Client: What stands out at this site on the fructose specific permease from Bacillales?

Consultant: A histidine on a strand, set among isoleucines and beside a helix bearing leucines and an arginine.

Client: The target sequence is: MELSDILDENIIFPKANYTSKEEVLNGLADLLKKEGYIRDTQEFLQAVYNRENEGVTGIGNLLAIPHGKSESVESPGVAITTLNSKVDWESLDDEGAQIVFLIAIGTENSKDHLTLLSQIARKLGNDEVNTKLLSAQNKKEIVQILTS

The starting binder is: DDETDEAFREFDRALNEFYSKYYEYARRRDDDDDDDDDDDDVRRALFFLSLARFLLQFFFEYFYN

Folding the sequences together gives this model.
Amino acid sequence: MELSDILDENIIFPKANYTSKEEVLNGLADLLKKEGYIRDTQEFLQAVYNRENEGVTGIGNLLAIPHGKSESVESPGVAITTLNSKVDWESLDDEGAQIVFLIAIGTENSKDHLTLLSQIARKLGNDEVNTKLLSAQNKKEIVQILTS
Amino acid sequence: DDETDEAFREFDRALNEFYSKYYEYARRRDDDDDDDDDDDDVRRALFFLSLARFLLQFFFEYFYN
């Protein structure tokens, strides 16, 4: 499985004007619902907030990777937004978030989830990728940055 | 099988990469006295440690468990 097989531009929203963590999570979950990745938005978001209460998902460099494991997840997916301004988000460097990857995790254990996460994490470990994501003007650019 | 083994190898490869980067930047901090470059090295080290922790938490909380 390649990252290009899993990325879906229809759940990617660059240059968004969300102003809070709640707006970001609601907006991305709505995209996941619209495109059939989750069956029930509130059930999925409950799993996401339960995880948020266990520890920070902001990993530094304006990156946040909120995630939830839920029976509401029909297909594994990653909804992505980049923001025009950073928002408050509990993070290890206290700088908030401006790039957010919301990961929907199904309840079955599969190598696809492990492969997806490993490939995303390795991309996000590259500072050049993060700079390019913040500059991207449309969803196709974001896909290109993550698949090159 | 081979495909399952490859997924685990990819995970292990990513994890080792993050720990290697963590130790690289942590070592740079120890080599120099206090200045702004040391703060950047600490920040980079913590970032890679965060990626490693995230990958491990994901693996044990959602995949293995």

How do they meet?

Consultant: The binder's first helix follows the target from Lys111 to Arg122, while its second lays aromatic rings across Ile59, His67 and Leu117. Every structure and binding outcome here comes from prediction, and none has been measured.

Client: Take Phe47→Lys with Gln57→Asn. Phe47 rests on the target's Ile59 to Asn61 loop and Leu63, and Gln57 hydrogen-bonds to its Arg51.

Consultant: The pair is predicted to be severely damaging, and no reliable pose emerges. Lysine probably covers that partly greasy loop poorly, and the shorter asparagine may fall short of the arginine.

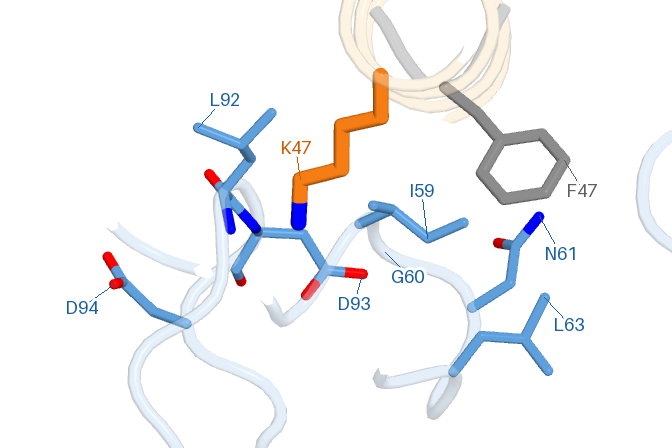
Phe47→Lys overlaid on the earlier pose near target Ile59, Gly60, Asn61 and Leu63, with the old side chain gray, the new one orange and target residues blue. Here and below, any dashes link polar atoms that lie close in one sampled model; the discussion ignores those that don't recur across predictions.

Client: What about Phe18→Asp and Phe59→Trp? Phe18 lies against target Ala121 and Arg122, and Phe59 against Leu114.

Consultant: They are expected to hurt badly, leaving the binder's placement uncertain. Aspartate gives up a broad nonpolar surface and tryptophan adds bulk, so either could be responsible.

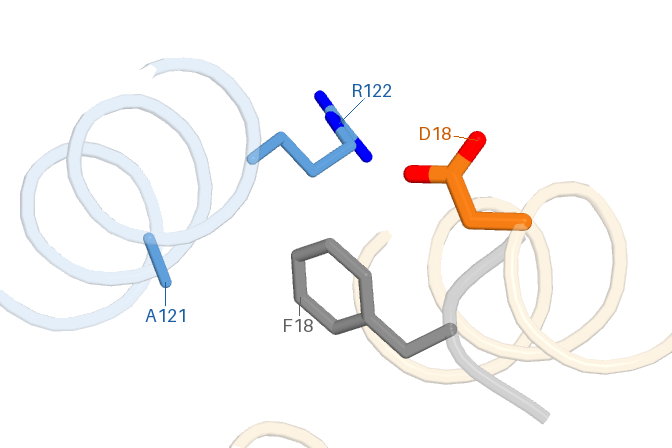
Phe18→Asp beside target Ala121 and Arg122.

Client: And Ala14→Ser with Leu55→Phe, where the originals touch target Arg122 and Leu117, respectively?

Consultant: This variant is predicted to be damaging, with no dependable pose. Serine favors helices less than alanine does, and the ring may crowd a space that fits leucine.

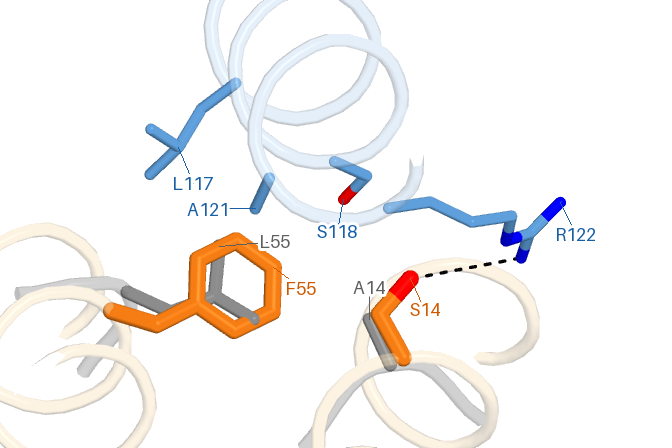
Leu55→Phe and Ala14→Ser near target Leu117, Ser118, Ala121 and Arg122.

Client: Glu17 forms a salt bridge with target Arg122, and Glu61 sits near target Glu54. What do Glu17→Phe and Glu61→Leu do?

Consultant: They are predicted to be advantageous, giving a new running best. Phe17 lies on target Arg122 and Gly125, and the binder's Glu10 takes over the salt bridge. Leu61 only grazes target Arg51 and Glu54, but a likely repulsion is gone. Both may contribute, although the binder's Gln57 loses its hydrogen bond.

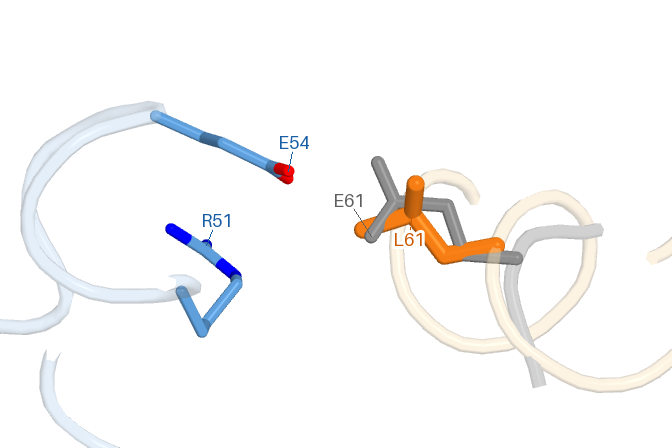
Glu61→Leu near target Arg51 and Glu54.

Client: How about Arg13→Ile and Ser50→Val? Arg13 touches the like-charged target Arg122, and Ser50 touches target Ile59.

Consultant: Expect them to hurt greatly, with no trustworthy pose found. Both new side chains branch close to the backbone, which helices tend to dislike, and valine may be too large for its spot.

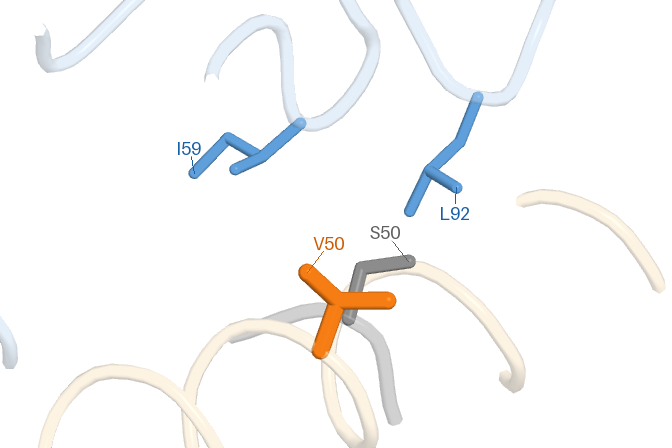
Ser50→Val beside target Ile59 and Leu92.

Client: Consider Thr4→Asp, Arg13→Lys and Asp40→Glu. Thr4 touches target Lys111, Arg13 meets Arg122, and Asp40 has no lasting target contact.

Consultant: These are predicted to be tolerated, with no real change, so the running best stays. Asp4 forms a salt bridge with target Lys111, Lys13 remains near Arg122, and Glu40 stays clear. Contacts lost by the binder's Glu3 and Ala7 may offset the new bridge.

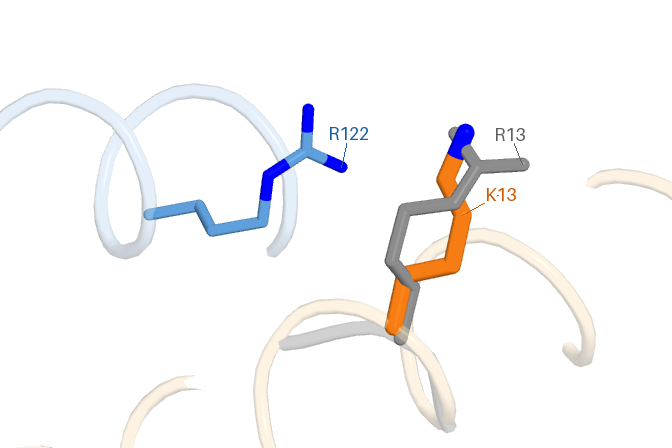
Arg13→Lys near target Arg122.

Client: What of Phe18→Trp with Phe54→Leu? Phe18 covers target Ala121 and Arg122, while Phe54 spans Ile59, Ile65, His67 and Leu117.

Consultant: The combination is predicted to be highly damaging, and the docking becomes uncertain. Leucine may underfill the broad patch beneath position 54, or tryptophan may fit poorly at 18.

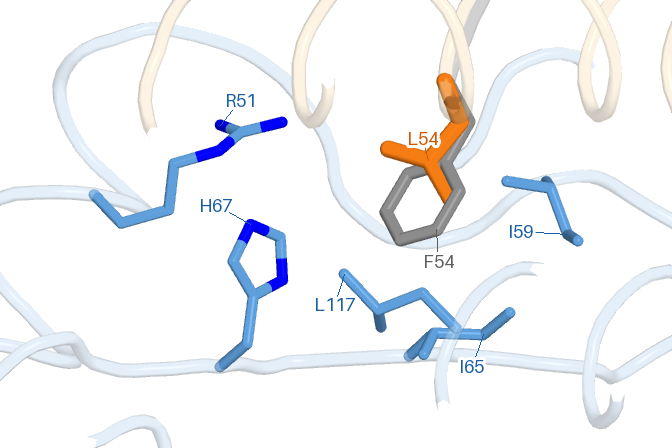
Phe54→Leu among target Ile59, Ile65, His67 and Leu117.

Client: Phe8 just brushes target Leu114, and Phe11 rests on it. What follows from Phe8→Trp and Phe11→Gln?

Consultant: That variant is expected to hurt considerably. Trp8 finds no stable contact, Gln11 only skims target Leu114 and Ser118, and the binder's Phe58 leaves target His113. Losing nonpolar cover over Leu114 is a plausible cause.

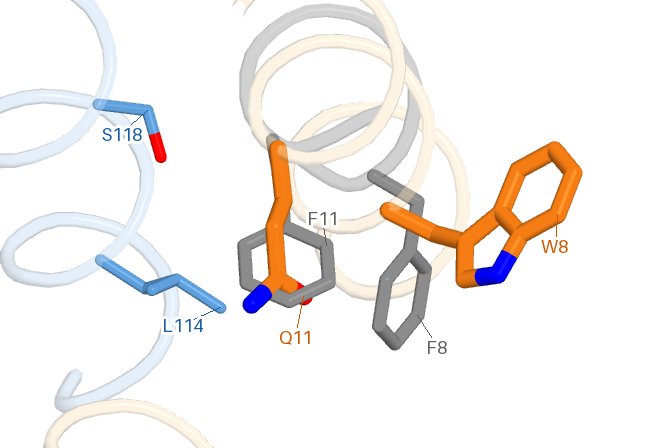
Phe11→Gln and Phe8→Trp near target Leu114 and Ser118.

Client: Suppose we take Phe48→Tyr, Gln57→Glu and Tyr62→Phe. On the target, Phe48 touches Gly125, Gln57 scarcely reaches Arg51, and Tyr62 meets His67, Lys69 and Ile105.

Consultant: Together they are expected to help, and this becomes the running best. Tyr48 hydrogen-bonds to target Asp127 and the Gly125 backbone. Glu57 forms a salt bridge with target Arg51 and a hydrogen bond with His67. Phe62 settles among target Ile105, Asn109, His113, Leu114 and Leu117, a largely nonpolar pocket that may prefer a ring without a hydroxyl. The credit cannot be divided among them.

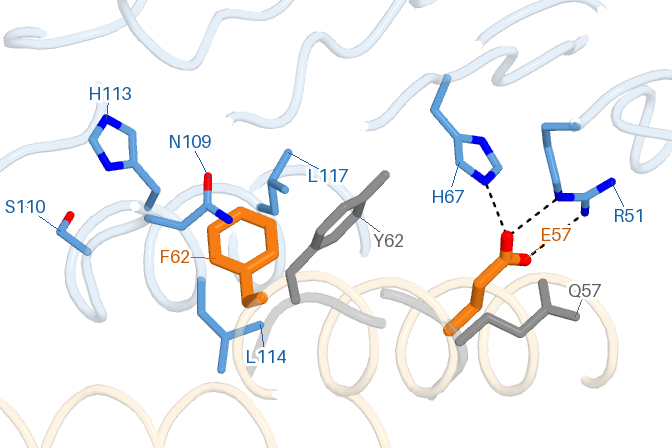
Tyr62→Phe and Gln57→Glu, with the old binder overlaid on the new pose, near target Arg51, His67, His113, Leu114 and Leu117.

Client: And Glu6→Arg with Tyr64→Ser? Glu6 grazes target Thr115, and Tyr64 makes a backbone hydrogen bond with target Lys69.

Consultant: The pair is predicted to be advantageous and is carried forward. Arg6 lies along target Thr115 and hydrogen-bonds to the Met1 backbone, while Ser64 keeps only faint contact with Lys69. The binder's Ala14 also meets target Arg122, so the first helix may be better seated.

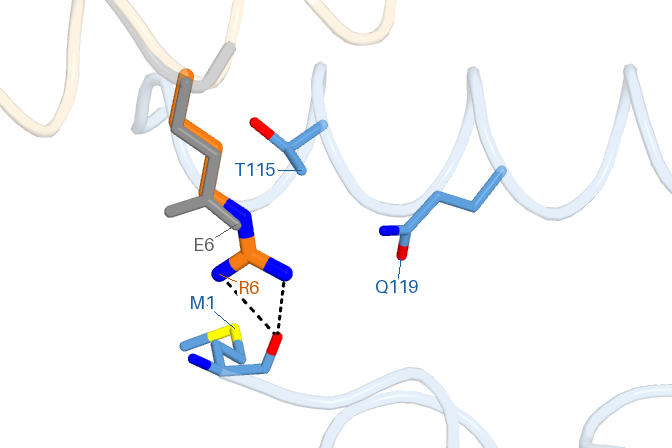
Glu6→Arg near target Met1, Thr115 and Gln119.

Client: What happens with Phe47→Trp and Leu61→Gln? Phe47 covers the target's Ile59 loop and Leu63. Leu61 now touches target Ile105 and Lys69, with a backbone hydrogen bond to the lysine.

Consultant: They are predicted to be very damaging. Trp47 keeps the loop but loses Leu63, and Gln61 trades the leucine's contacts for a hydrogen bond to target His67. The binder's residue 50 also leaves target Ile59. The new bond apparently cannot repay the lost packing.

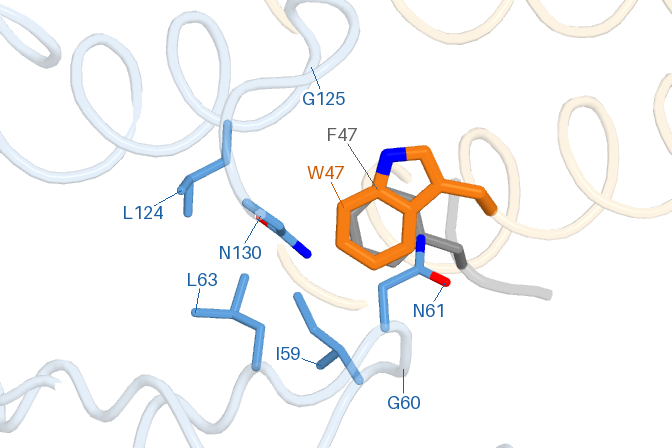
Phe47→Trp by target Ile59, Gly60, Asn61 and Leu63.

Client: Glu10 now lies on target Thr115 and Gln119, and Phe63 on Leu114. How do Glu10→Gln and Phe63→Tyr fare?

Consultant: These are expected to hurt. Tyr63 still meets target Leu114, but Gln10 keeps only Thr115, and the binder's Arg6 and Ala14 lose contacts too. Glutamate's charge may help hold the first helix in place, though the added hydroxyl could also matter.

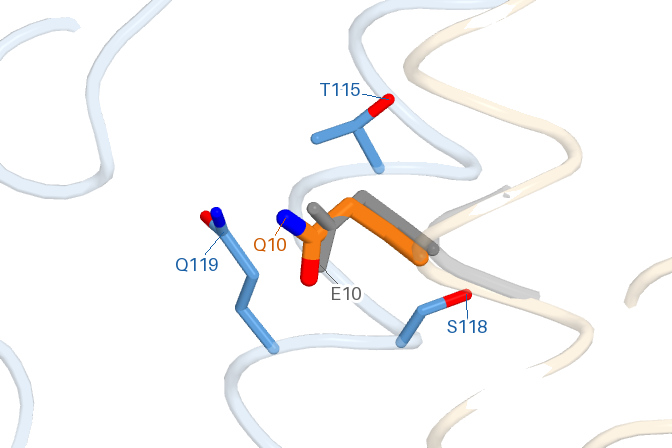
Glu10→Gln near target Thr115, Ser118 and Gln119.

Client: What about Ser50→Ala and Phe58→Leu? Ser50 touches target Ile59, and Phe58 sits on His67, Ile103 and Ile105.

Consultant: The prediction is that they help, making this the running best. Ala50 stays on target Ile59, and Leu58 fits against Ile105, Leu114 and Leu117. The binder's Phe54 shifts from target Thr57 and Ile59 to Ile103. Alanine is small and favors helices, and leucine may let the neighboring rings settle better.

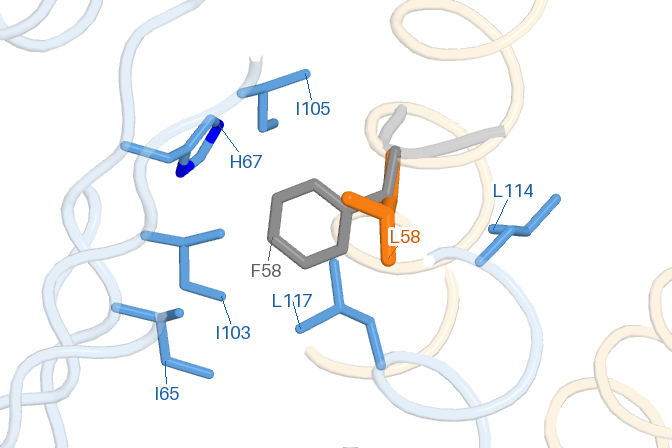
Phe58→Leu among target His67, Ile103, Ile105, Leu114 and Leu117.

Client: Take Thr4→Ser, Glu57→Gln and Phe62→His. Thr4 brushes target Lys111, Glu57 holds Arg51 and His67, and Phe62 fills the pocket by Ile105 and Leu114.

Consultant: This variant is predicted to be strongly damaging. Ser4 changes little, but Gln57 keeps only a hydrogen bond to target Arg51. His62 hydrogen-bonds to target His113 and stays on Ile105, yet loses Asn109, Leu114 and Leu117. The missing salt bridge and the more polar ring probably both cost something.

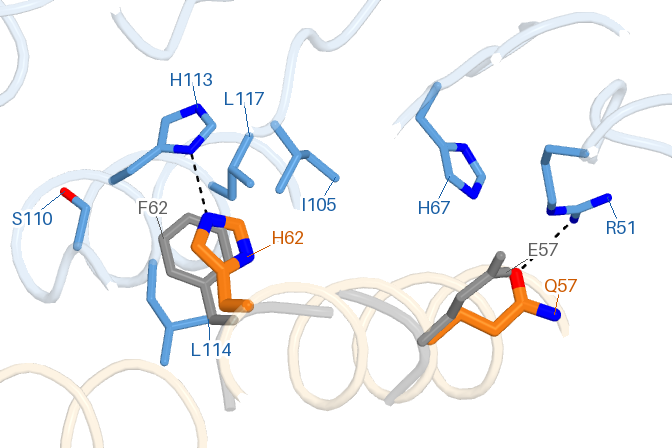
Phe62→His and Glu57→Gln near target Arg51, His67, Ile105 and His113.

Client: And Arg13→Glu, Phe18→Met and Leu55→Gln? Arg13 touches target Arg122, Phe18 covers Ala121 and Arg122, and Leu55 now rests on Ser118.

Consultant: They are expected to hurt a great deal. Glu13 hardly reaches target Arg122 despite its opposite charge, and Met18 keeps only Ala121. Gln55 gains a hydrogen bond to target Ser118, but the binder's Ala7, Glu10 and Ala14 all lose contacts. Stripping the packing around Arg122 may loosen the first helix.

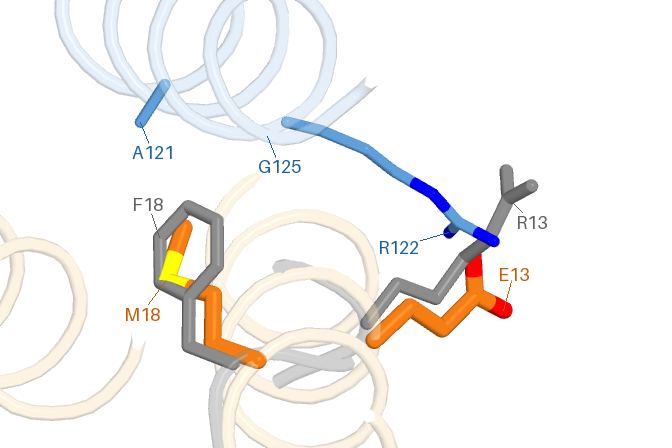
Phe18→Met and Arg13→Glu near target Ala121, Arg122 and Gly125.

Client: How about Thr4→Ser with Leu58→Asp? Thr4 skims target Lys111, and Leu58 nestles against Ile105, Leu114 and Leu117.

Consultant: The pair is predicted to be seriously damaging. Ser4 hydrogen-bonds to target Lys111, while Asp58 forms a salt bridge with Arg51 and hydrogen bonds with His67 and His113. However, Asp58 leaves Ile105 and Leu114, and burying a charge in this greasy region probably costs more than those bonds return.

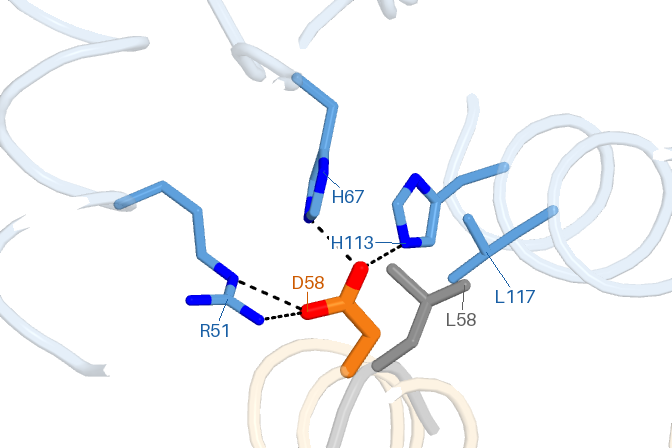
Leu58→Asp, with the old binder overlaid on the new pose, near target Arg51, His67, His113 and Leu117.

Client: What of Thr4→Ser, Glu10→Ile and Ser64→Lys? Thr4 grazes target Lys111, Glu10 touches Thr115 and Gln119, and Ser64 now hydrogen-bonds to Lys69 through both backbone and side chain.

Consultant: These are expected to hurt. Ser4 again bonds to target Lys111, but Ile10 loses Gln119, and Lys64 keeps only the backbone bond to Lys69. The binder's Arg6 and Ala7 also lose contacts with target Thr115. As with Gln10, removing the glutamate may unseat the first helix, and Lys64 may be repelled by Lys69.

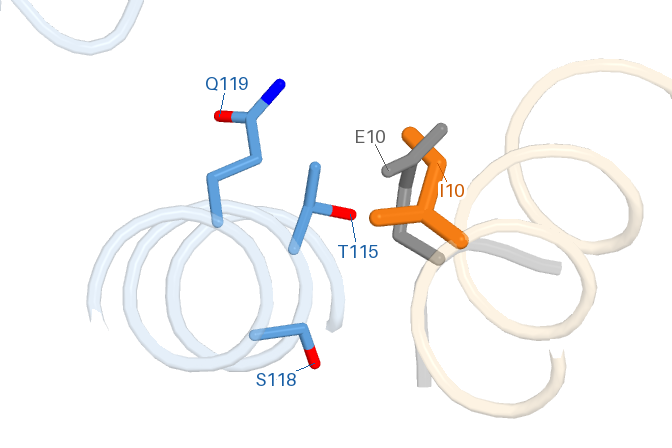
Glu10→Ile near target Thr115, Ser118 and Gln119.

Client: Which design comes out best overall?

Consultant: The variant that added Ser50→Ala and Phe58→Leu. It also carries Glu6→Arg, Glu17→Phe, Phe48→Tyr, Gln57→Glu, Glu61→Leu, Tyr62→Phe and Tyr64→Ser. It is predicted to be far better than the start, with a confidently modelled interface in which Arg6 now forms a salt bridge with target Asp112.

Its sequence is: DDETDRAFREFDRALNFFYSKYYEYARRRDDDDDDDDDDDDVRRALFYLALARFLLELFFLFFSN

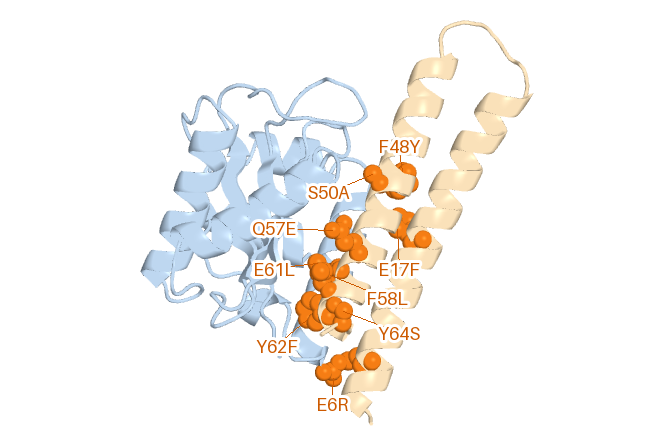
The whole final complex, with the target pale blue, the binder pale orange and side chains that differ from the start as orange spheres.

Client: So what does this target want from a binder?

Consultant: The substitutions came in groups, so single preferences are inferences. The predictions favor a nonpolar center, with the binder's Phe54, Leu58, Leu61 and Phe62 over the target's Ile65, Ile103, Ile105, Leu114 and Leu117. The target's Ile59 loop appears to suit Phe47 and a small Ala50, and its Arg122 suits the rings of Phe17 and Phe18.

Polar groups are favored around the rim: the binder's Glu57 by target Arg51 and His67, Tyr48 by Gly125, Ser64 by Lys69, and Arg6 and Glu10 by Thr115.

The predictions argue against polar replacements at binder positions 11, 58, 61 and 62, even where they add hydrogen bonds. They also disfavor replacing Phe18, Phe47, Phe54 or Leu55, putting valine at 50, and removing the negative charge at 10 or 57.